Scientist: The target is an AMMECR1 domain-containing protein: MREFHLTLTDEEKRFCKELARYAIACGLGRAGEKPVCESDTLRAELGAFVTLKKGGQLRGCMGNVTGDGPLAGTIERMARVSAFEDPRFPPVSAGEAGELDVEISVMGPLTPCPDPELIEIGRHGLYIRKSIHAGLLLPKVAVEQGWDRETFLDQTCVKAGLPKGSWRKPKTEIWWFEAVIF

The starting nanobody, numbered sequentially along its chain, is: QVQLQESGGGLVQAGGSLRLSCTASGRTSRFNNMGWFRQAPGKDREFVAAIHGVENSTDNAGSVKGRFTISRDNAKNTVYLQMNSLKPEDTAVYYCAAAILFADGLVMRLDYWGQGTQVTVSS

Predicted starting complex, target first:
Amino acid sequence: MREFHLTLTDEEKRFCKELARYAIACGLGRAGEKPVCESDTLRAELGAFVTLKKGGQLRGCMGNVTGDGPLAGTIERMARVSAFEDPRFPPVSAGEAGELDVEISVMGPLTPCPDPELIEIGRHGLYIRKSIHAGLLLPKVAVEQGWDRETFLDQTCVKAGLPKGSWRKPKTEIWWFEAVIF
Amino acid sequence: QVQLQESGGGLVQAGGSLRLSCTASGRTSRFNNMGWFRQAPGKDREFVAAIHGVENSTDNAGSVKGRFTISRDNAKNTVYLQMNSLKPEDTAVYYCAAAILFADGLVMRLDYWGQGTQVTVSS
């Protein structure tokens, strides 16, 4: 497997988080100046998820699995979607915007996983699909839950709406990826 | 709330063609996968075709391979099913379906279904 290599400087990471907060502020009608950052890395066409937490609990998490224009633009759009268009939660209000913790997950390429035995907990995320049913879990989820490899595969099947063990069947597709999370 | 609206069903003679459309509207329109299912009277709902957000690949049931083509217009939030060389056994209610892909650890699935559109293929 080819390793995903994306190196973001501390300045680039801070910019991405500032941009996410700017996007949320725009949606509330309260934006100041848009932050700027000159970076070739942030022009890469990579997918990203923006995770919002409030008091340690999930408040929104939306993203694109694959690239849709430059990474910085994707982060900006997904911050807004996570705050206002995640159907699991009400839109973020002005009163709670300052309480949000922002985490950004930059997606490496999704490729077919050649052998489930090669999956490494904490390194790989999983994408499992069959028909319209698909489930995706970021690498951090297996670590946070204390899952081993087979449990991670089973839980990704459950996320997709498939029975546990479905990842063993030939018609079920297993894809894997790496992510840079900050 | 998200809504899926099908159109394009109707009565057609065997060997004919129809094009089904399904337009998504509502608070979120960022569906990763969209597709079509069908249900004939007295039978279980069955998969027809899907188009995936990852690499824009498509998948068709074997019974419709080579005859039906799924496609998507993201600007219009619309998925299409072009049905050619229709047979009486294609008679069914056709349902549009869509799924949102969530990446976090919360186990919650949101699948959306249209109300269906009747396709009738006469001999």

Colleague: Nothing here has been measured; all structures and effects on binding are model predictions.

Scientist: Should the variant with Ala103Val and Arg109Leu, both in CDR3, bind worse than the starting design?

Colleague: Yes, it is predicted to bind worse. Val103 still touches target Phe49 but lacks alanine's backbone hydrogen bond with Leu138. Leu109 only rests against target His133, whereas arginine hydrogen-bonds to it and to the backbone of Lys159 and Ala160. Binder Phe102 also loses its backbone bond to Lys159. Either mutation could be responsible.

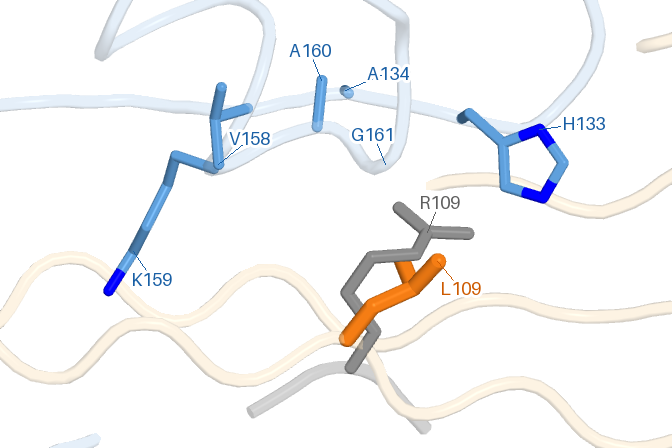
Arg109Leu near target His133, Lys159 and Ala160, with the old side chain gray, the new one orange and target residues blue. Each close-up shows one of several predicted models, with close polar atoms joined by dashes; the description keeps to bonds found in a majority of the models.

Scientist: How do Gly35Arg in CDR1 and Leu101Pro in CDR3 alter recognition of the target?

Colleague: Predicted recognition worsens sharply, and no reliable binding arrangement emerges. Gly35 only grazes target Ile132, while Leu101 lies against Val65, Tyr127 and the strand from Ala134 to Leu136. Arginine may not fit, or proline may distort the loop.

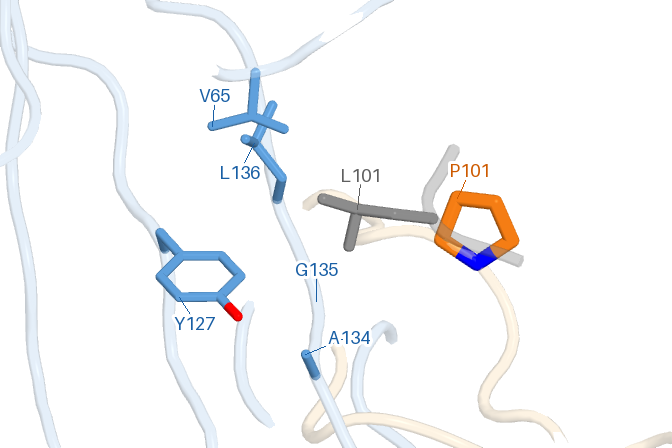
Leu101Pro laid onto the earlier design's pose, near target Val65, Tyr127 and Leu136.

Scientist: What do Gly35Asn and Ala103Glu do to affinity?

Colleague: They greatly reduce predicted affinity, again leaving the binder's placement uncertain. Glutamate would bring a charge beside the target's hydrophobic Phe49 and Leu138. However, this variant and the previous one both replace Gly35, so crowding there is also plausible.

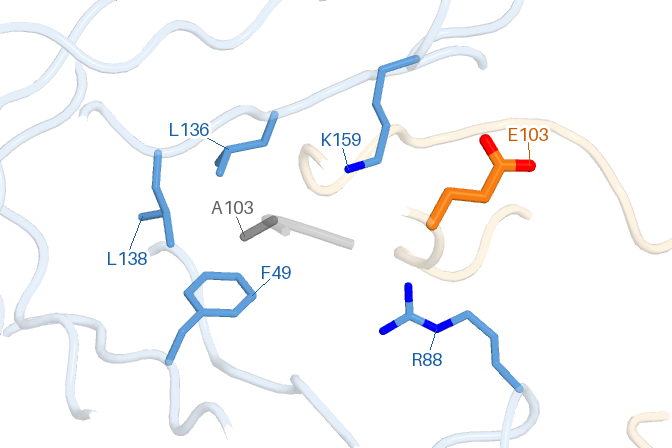
Ala103Glu laid onto the earlier design's pose, near target Phe49, Leu136 and Leu138.

Scientist: Should Leu101Met bind worse than the best design so far?

Colleague: No, it is expected to bind about the same, so the starting design stays. Methionine keeps leucine's contacts with target Val65, Tyr127 and Leu136 but gives up Ala134 and Gly135. Another hydrophobic side chain of similar size apparently serves this patch.

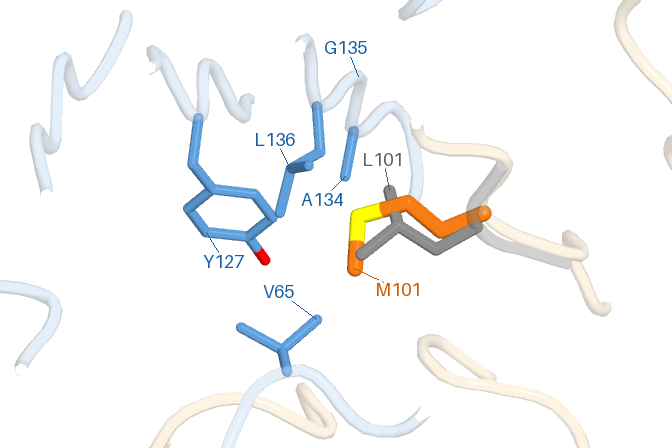
Leu101Met beside target Val65, Tyr127, Ala134, Gly135 and Leu136.

Scientist: How do Arg30Tyr in CDR1 and His52Trp in CDR2 change recognition?

Colleague: Modelled recognition is essentially unchanged. Tyr30 keeps arginine's contact with target Met78 but loses Val81 and the hydrogen bond to Asn64. Trp52 extends histidine's contact with target Arg129 to Ser131, Ile132 and Ala134. A loss and a gain may cancel, or neither may matter much.

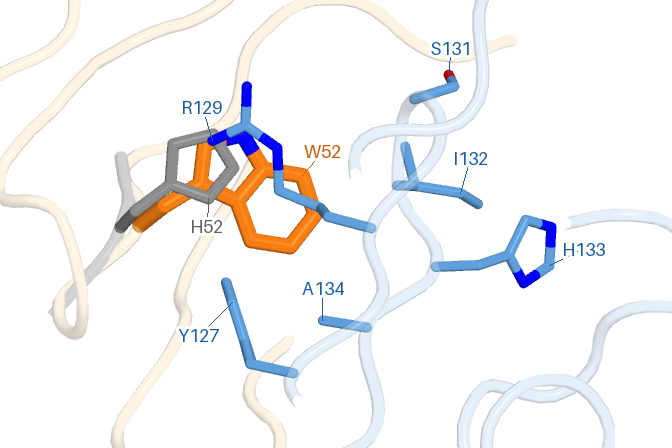
His52Trp near target Arg129, Ser131, Ile132 and Ala134.

Scientist: What does Arg109Lys do to affinity?

Colleague: It leaves predicted affinity about where it is. Lysine merely brushes target His133 and makes none of arginine's hydrogen bonds, while binder Ala99 gains contact with Ile132. Arginine's bonds therefore seem to bring little net benefit, perhaps because they hold a positive charge near the target's Lys159.

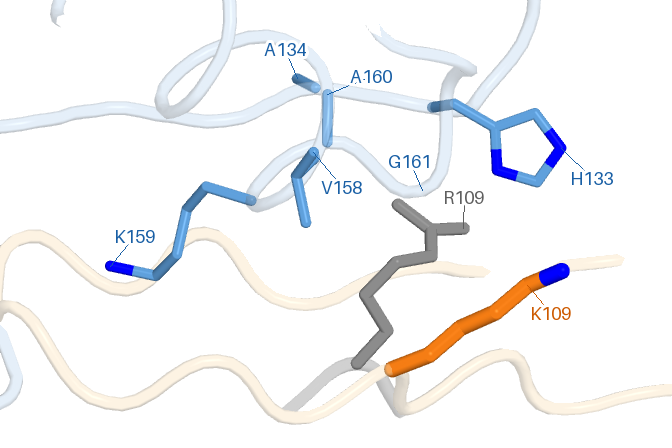
Arg109Lys near target His133, Lys159 and Ala160.

Scientist: Should Arg27Val in CDR1 with Met108Trp in CDR3 bind worse than the best design so far?

Colleague: Yes, the prediction is worse. Arg27 hydrogen-bonds to the backbone of target Phe84, Asp86 and Phe89, whereas the short, nonpolar valine makes no lasting contact. Trp108 only skims target Arg88, which methionine leans on. Binder Arg30 gains a salt bridge with Asp68, but Phe102 loses its bond to Lys159. Losing the arginine is a plausible cause, though it isn't isolated.

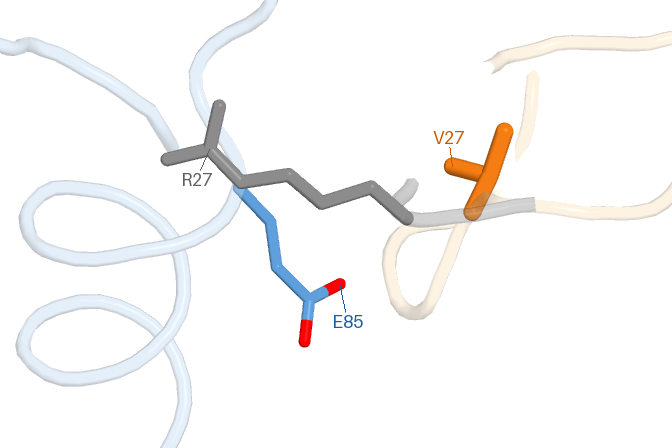
Arg27Val near target Glu85, with the old binder laid onto the new pose.

Scientist: How does Arg109Gln alter recognition?

Colleague: Predicted recognition improves greatly, and this becomes the best design so far. Glutamine trades arginine's hydrogen bonds for ones to the backbone of target Ile132 and Ala134, packs against His133 and Ala134, and pairs its own backbone with that of Lys159. Binder Val54 also gains a backbone bond to Arg129. A neutral amide that both donates and accepts hydrogen bonds probably suits this site better than arginine or lysine, and leucine's side chain can do neither.

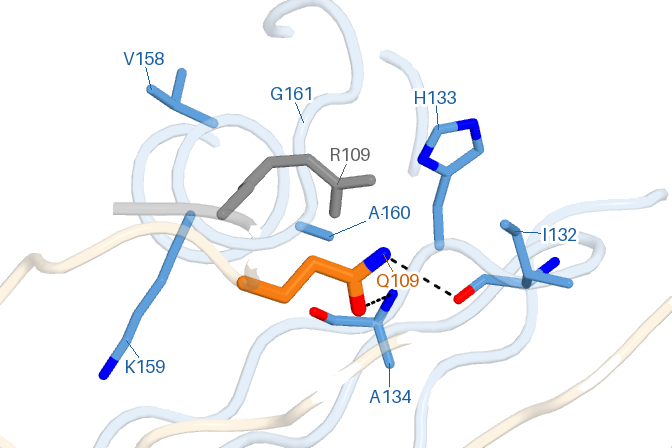
Arg109Gln among target Ile132, His133, Ala134 and Lys159.

Scientist: With Gln109 carried forward, what do Asp59Tyr in CDR2 and Phe102Tyr in CDR3 do to affinity?

Colleague: They cut predicted affinity sharply. Tyr59 makes fuller contact with target Ser131 than aspartate does. Tyr102 keeps phenylalanine's contacts with target Met62, Pro87 and Arg88 and adds Asp86, but the backbone bond to Lys159 disappears, as does binder Asn32's bond to Tyr127. The added hydroxyl may shift the loop, though Tyr59 could contribute.

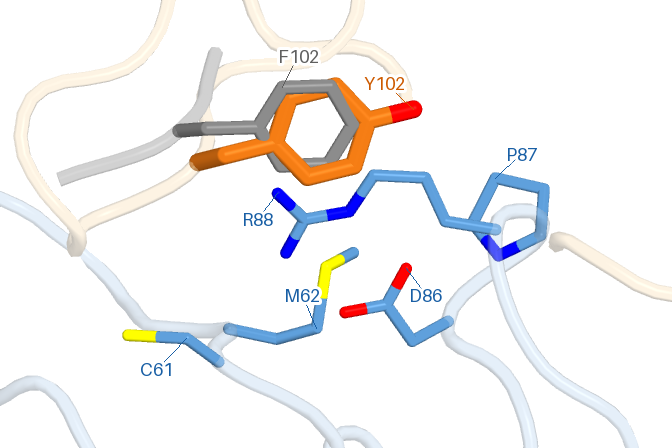
Phe102Tyr beside target Met62, Asp86, Pro87 and Arg88.

Scientist: Should Phe102Met alone bind worse than the best design so far?

Colleague: Yes, it is predicted to be far worse. Methionine reaches the same target residues, Met62, Pro87 and Arg88, yet its backbone bond to Lys159 and binder Asn32's bond to Tyr127 are both missing. I infer that this site needs phenylalanine's particular shape, and that hydrophobicity alone is insufficient.

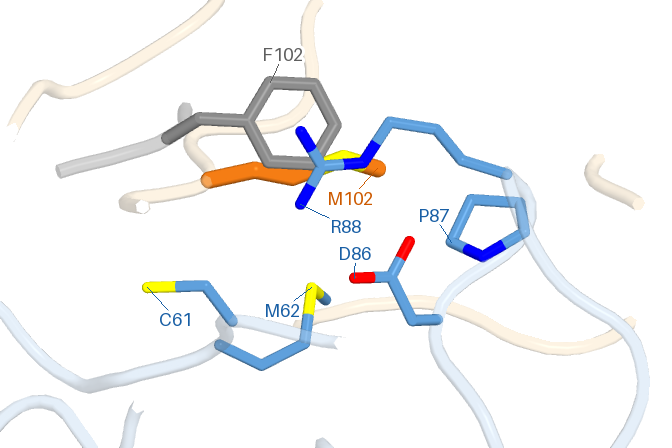
Phe102Met beside target Met62, Pro87 and Arg88.

Scientist: How do Arg27Trp and Arg30Ile alter recognition?

Colleague: Recognition worsens in the prediction. Trp27 lies against target Val81 and Glu85 without arginine's bonds to the target backbone. Ile30 loses the bond to Asn64 and finds no stable partner. Since the earlier Tyr30 variant holds level without that bond, position 27 is the likelier cause, but both change together.

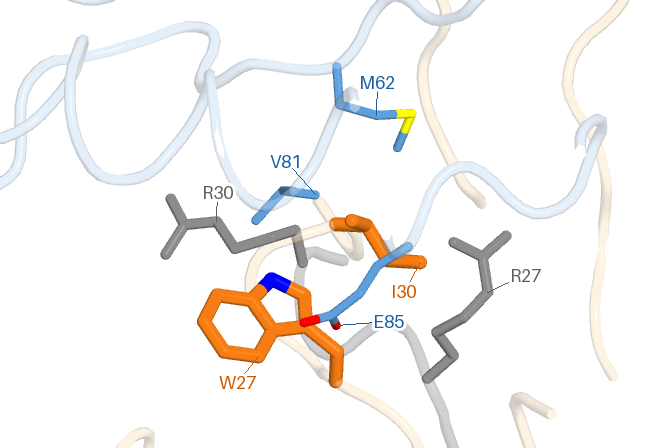
Arg27Trp and Arg30Ile near target Met62, Val81 and Glu85, with the old binder laid onto the new pose.

Scientist: What does Ser29Glu in CDR1 do to affinity?

Colleague: It lowers predicted affinity. Serine hydrogen-bonds to target Glu85, while glutamate only grazes Asn64, Arg77 and Met78. Binder Arg27 also loses its bond to Phe84 and its packing with Glu85 and Pro91. Replacing Glu85's partner with a like charge probably displaces this part of the loop.

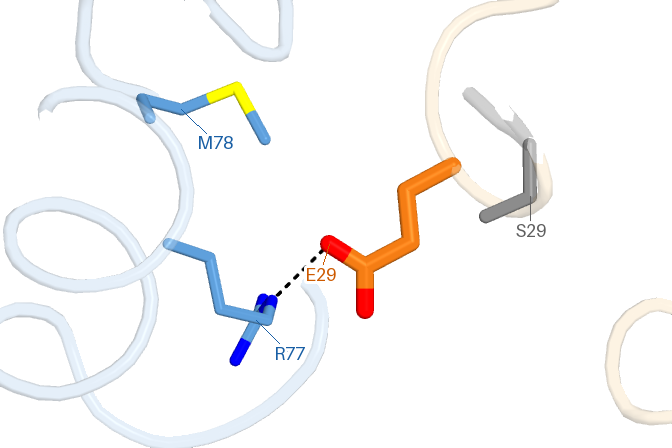
Ser29Glu near target Arg77 and Met78, with the old binder laid onto the new pose.

Scientist: Should Val107Ser with Met108Glu, both in CDR3, bind worse than the best design so far?

Colleague: No, it is expected to bind better, and both mutations are carried forward. Valine hardly touches target Arg88, but serine hydrogen-bonds to it. Glu108 keeps methionine's contact with target Lys159 and drops Gly161. Polar and acidic side chains plausibly suit these positively charged neighbours, although Glu108 shows no salt bridge and neither mutation can take sole credit.

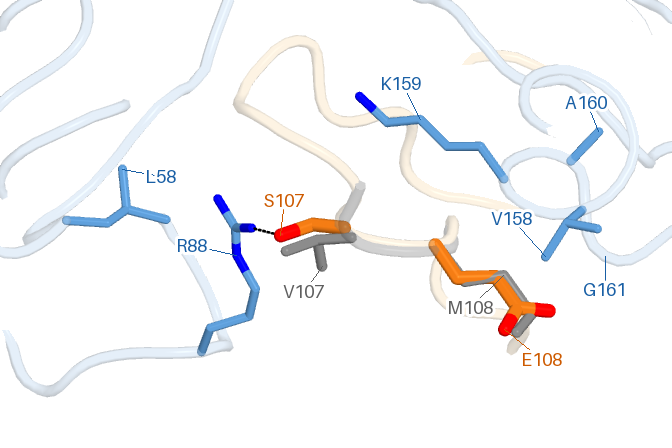
Val107Ser and Met108Glu near target Arg88 and Lys159.

Scientist: How do Asn32Glu in CDR1 and Ala103Leu alter recognition?

Colleague: Predicted recognition stays about the same, so neither is kept. Glu32 preserves asparagine's hydrogen bond to target Tyr127. Ala103 now touches only target Phe49; leucine adds Leu136, Leu138 and a backbone bond to Lys159. The loss of binder Ser107's bond to Arg88 and Val54's to Arg129 may offset those gains.

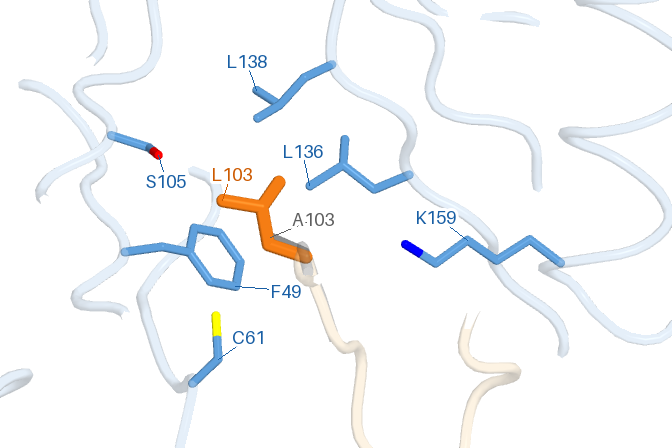
Ala103Leu beside target Phe49, Leu136, Leu138 and Lys159.

Scientist: What do Asn32Asp and, in CDR2, Ser57Lys do to affinity?

Colleague: They reduce predicted affinity. Asp32 loses the bond to target Tyr127 and only brushes Gly63 and Val65. Lys57 forms a salt bridge with target Glu173, but replaces serine's hydrogen bond to Arg129 with a nearby like charge. Binder Asp59 also ends up near the similarly charged Glu173. Lost bonds and repulsion could both contribute.

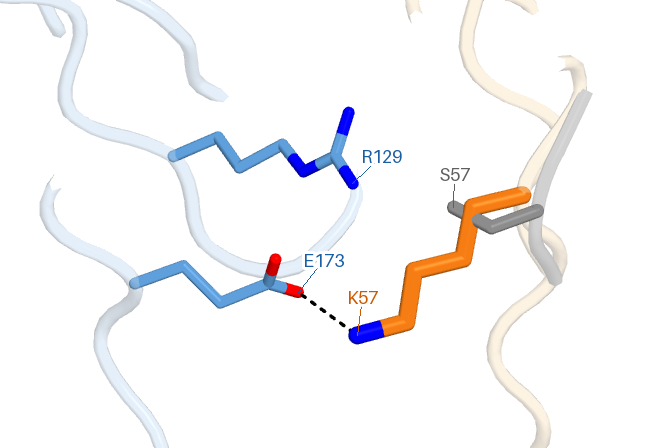
Ser57Lys beside target Arg129 and Glu173.

Scientist: Which design is best overall?

Colleague: The one carrying Val107Ser, Met108Glu and Arg109Gln, which has a confidently modelled interface and is predicted to bind far better than the start: QVQLQESGGGLVQAGGSLRLSCTASGRTSRFNNMGWFRQAPGKDREFVAAIHGVENSTDNAGSVKGRFTISRDNAKNTVYLQMNSLKPEDTAVYYCAAAILFADGLSEQLDYWGQGTQVTVSS

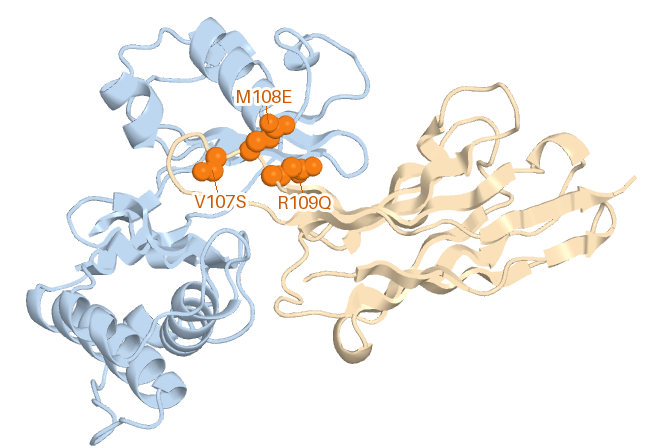
The whole final complex, with the target pale blue, the binder pale orange and side chains that differ from the start as orange spheres.

Scientist: What does this target want from a binder?

Colleague: The predictions favor a CDR3 that is hydrophobic at positions 101 to 103 and polar at 107 to 109. The clearest preferences, each shown by a single mutation, are phenylalanine at 102, against target Met62 and Arg88, and glutamine at 109, bonding to the backbone of Ile132 and Ala134. Position 101 accepts leucine or methionine against target Tyr127 and Leu136, and alanine or possibly leucine suits 103, beside Phe49. Ser107 and Glu108 are favored as a pair near target Arg88 and Lys159. Binder Asp104 forms a salt bridge with Arg88, though no variant tests it.

Outside CDR3, the predictions favor Arg27 and Ser29 around target Phe84 to Phe89, a hydrogen-bond partner for Tyr127 at position 32, and serine at 57 beside Arg129. They argue against methionine at 102 and glutamate at 29. On weaker evidence from paired mutations, they also discourage hydrophobic replacements for Arg27, larger residues at 35, lysine at 57, proline at 101, tyrosine at 102 and a charge at 103.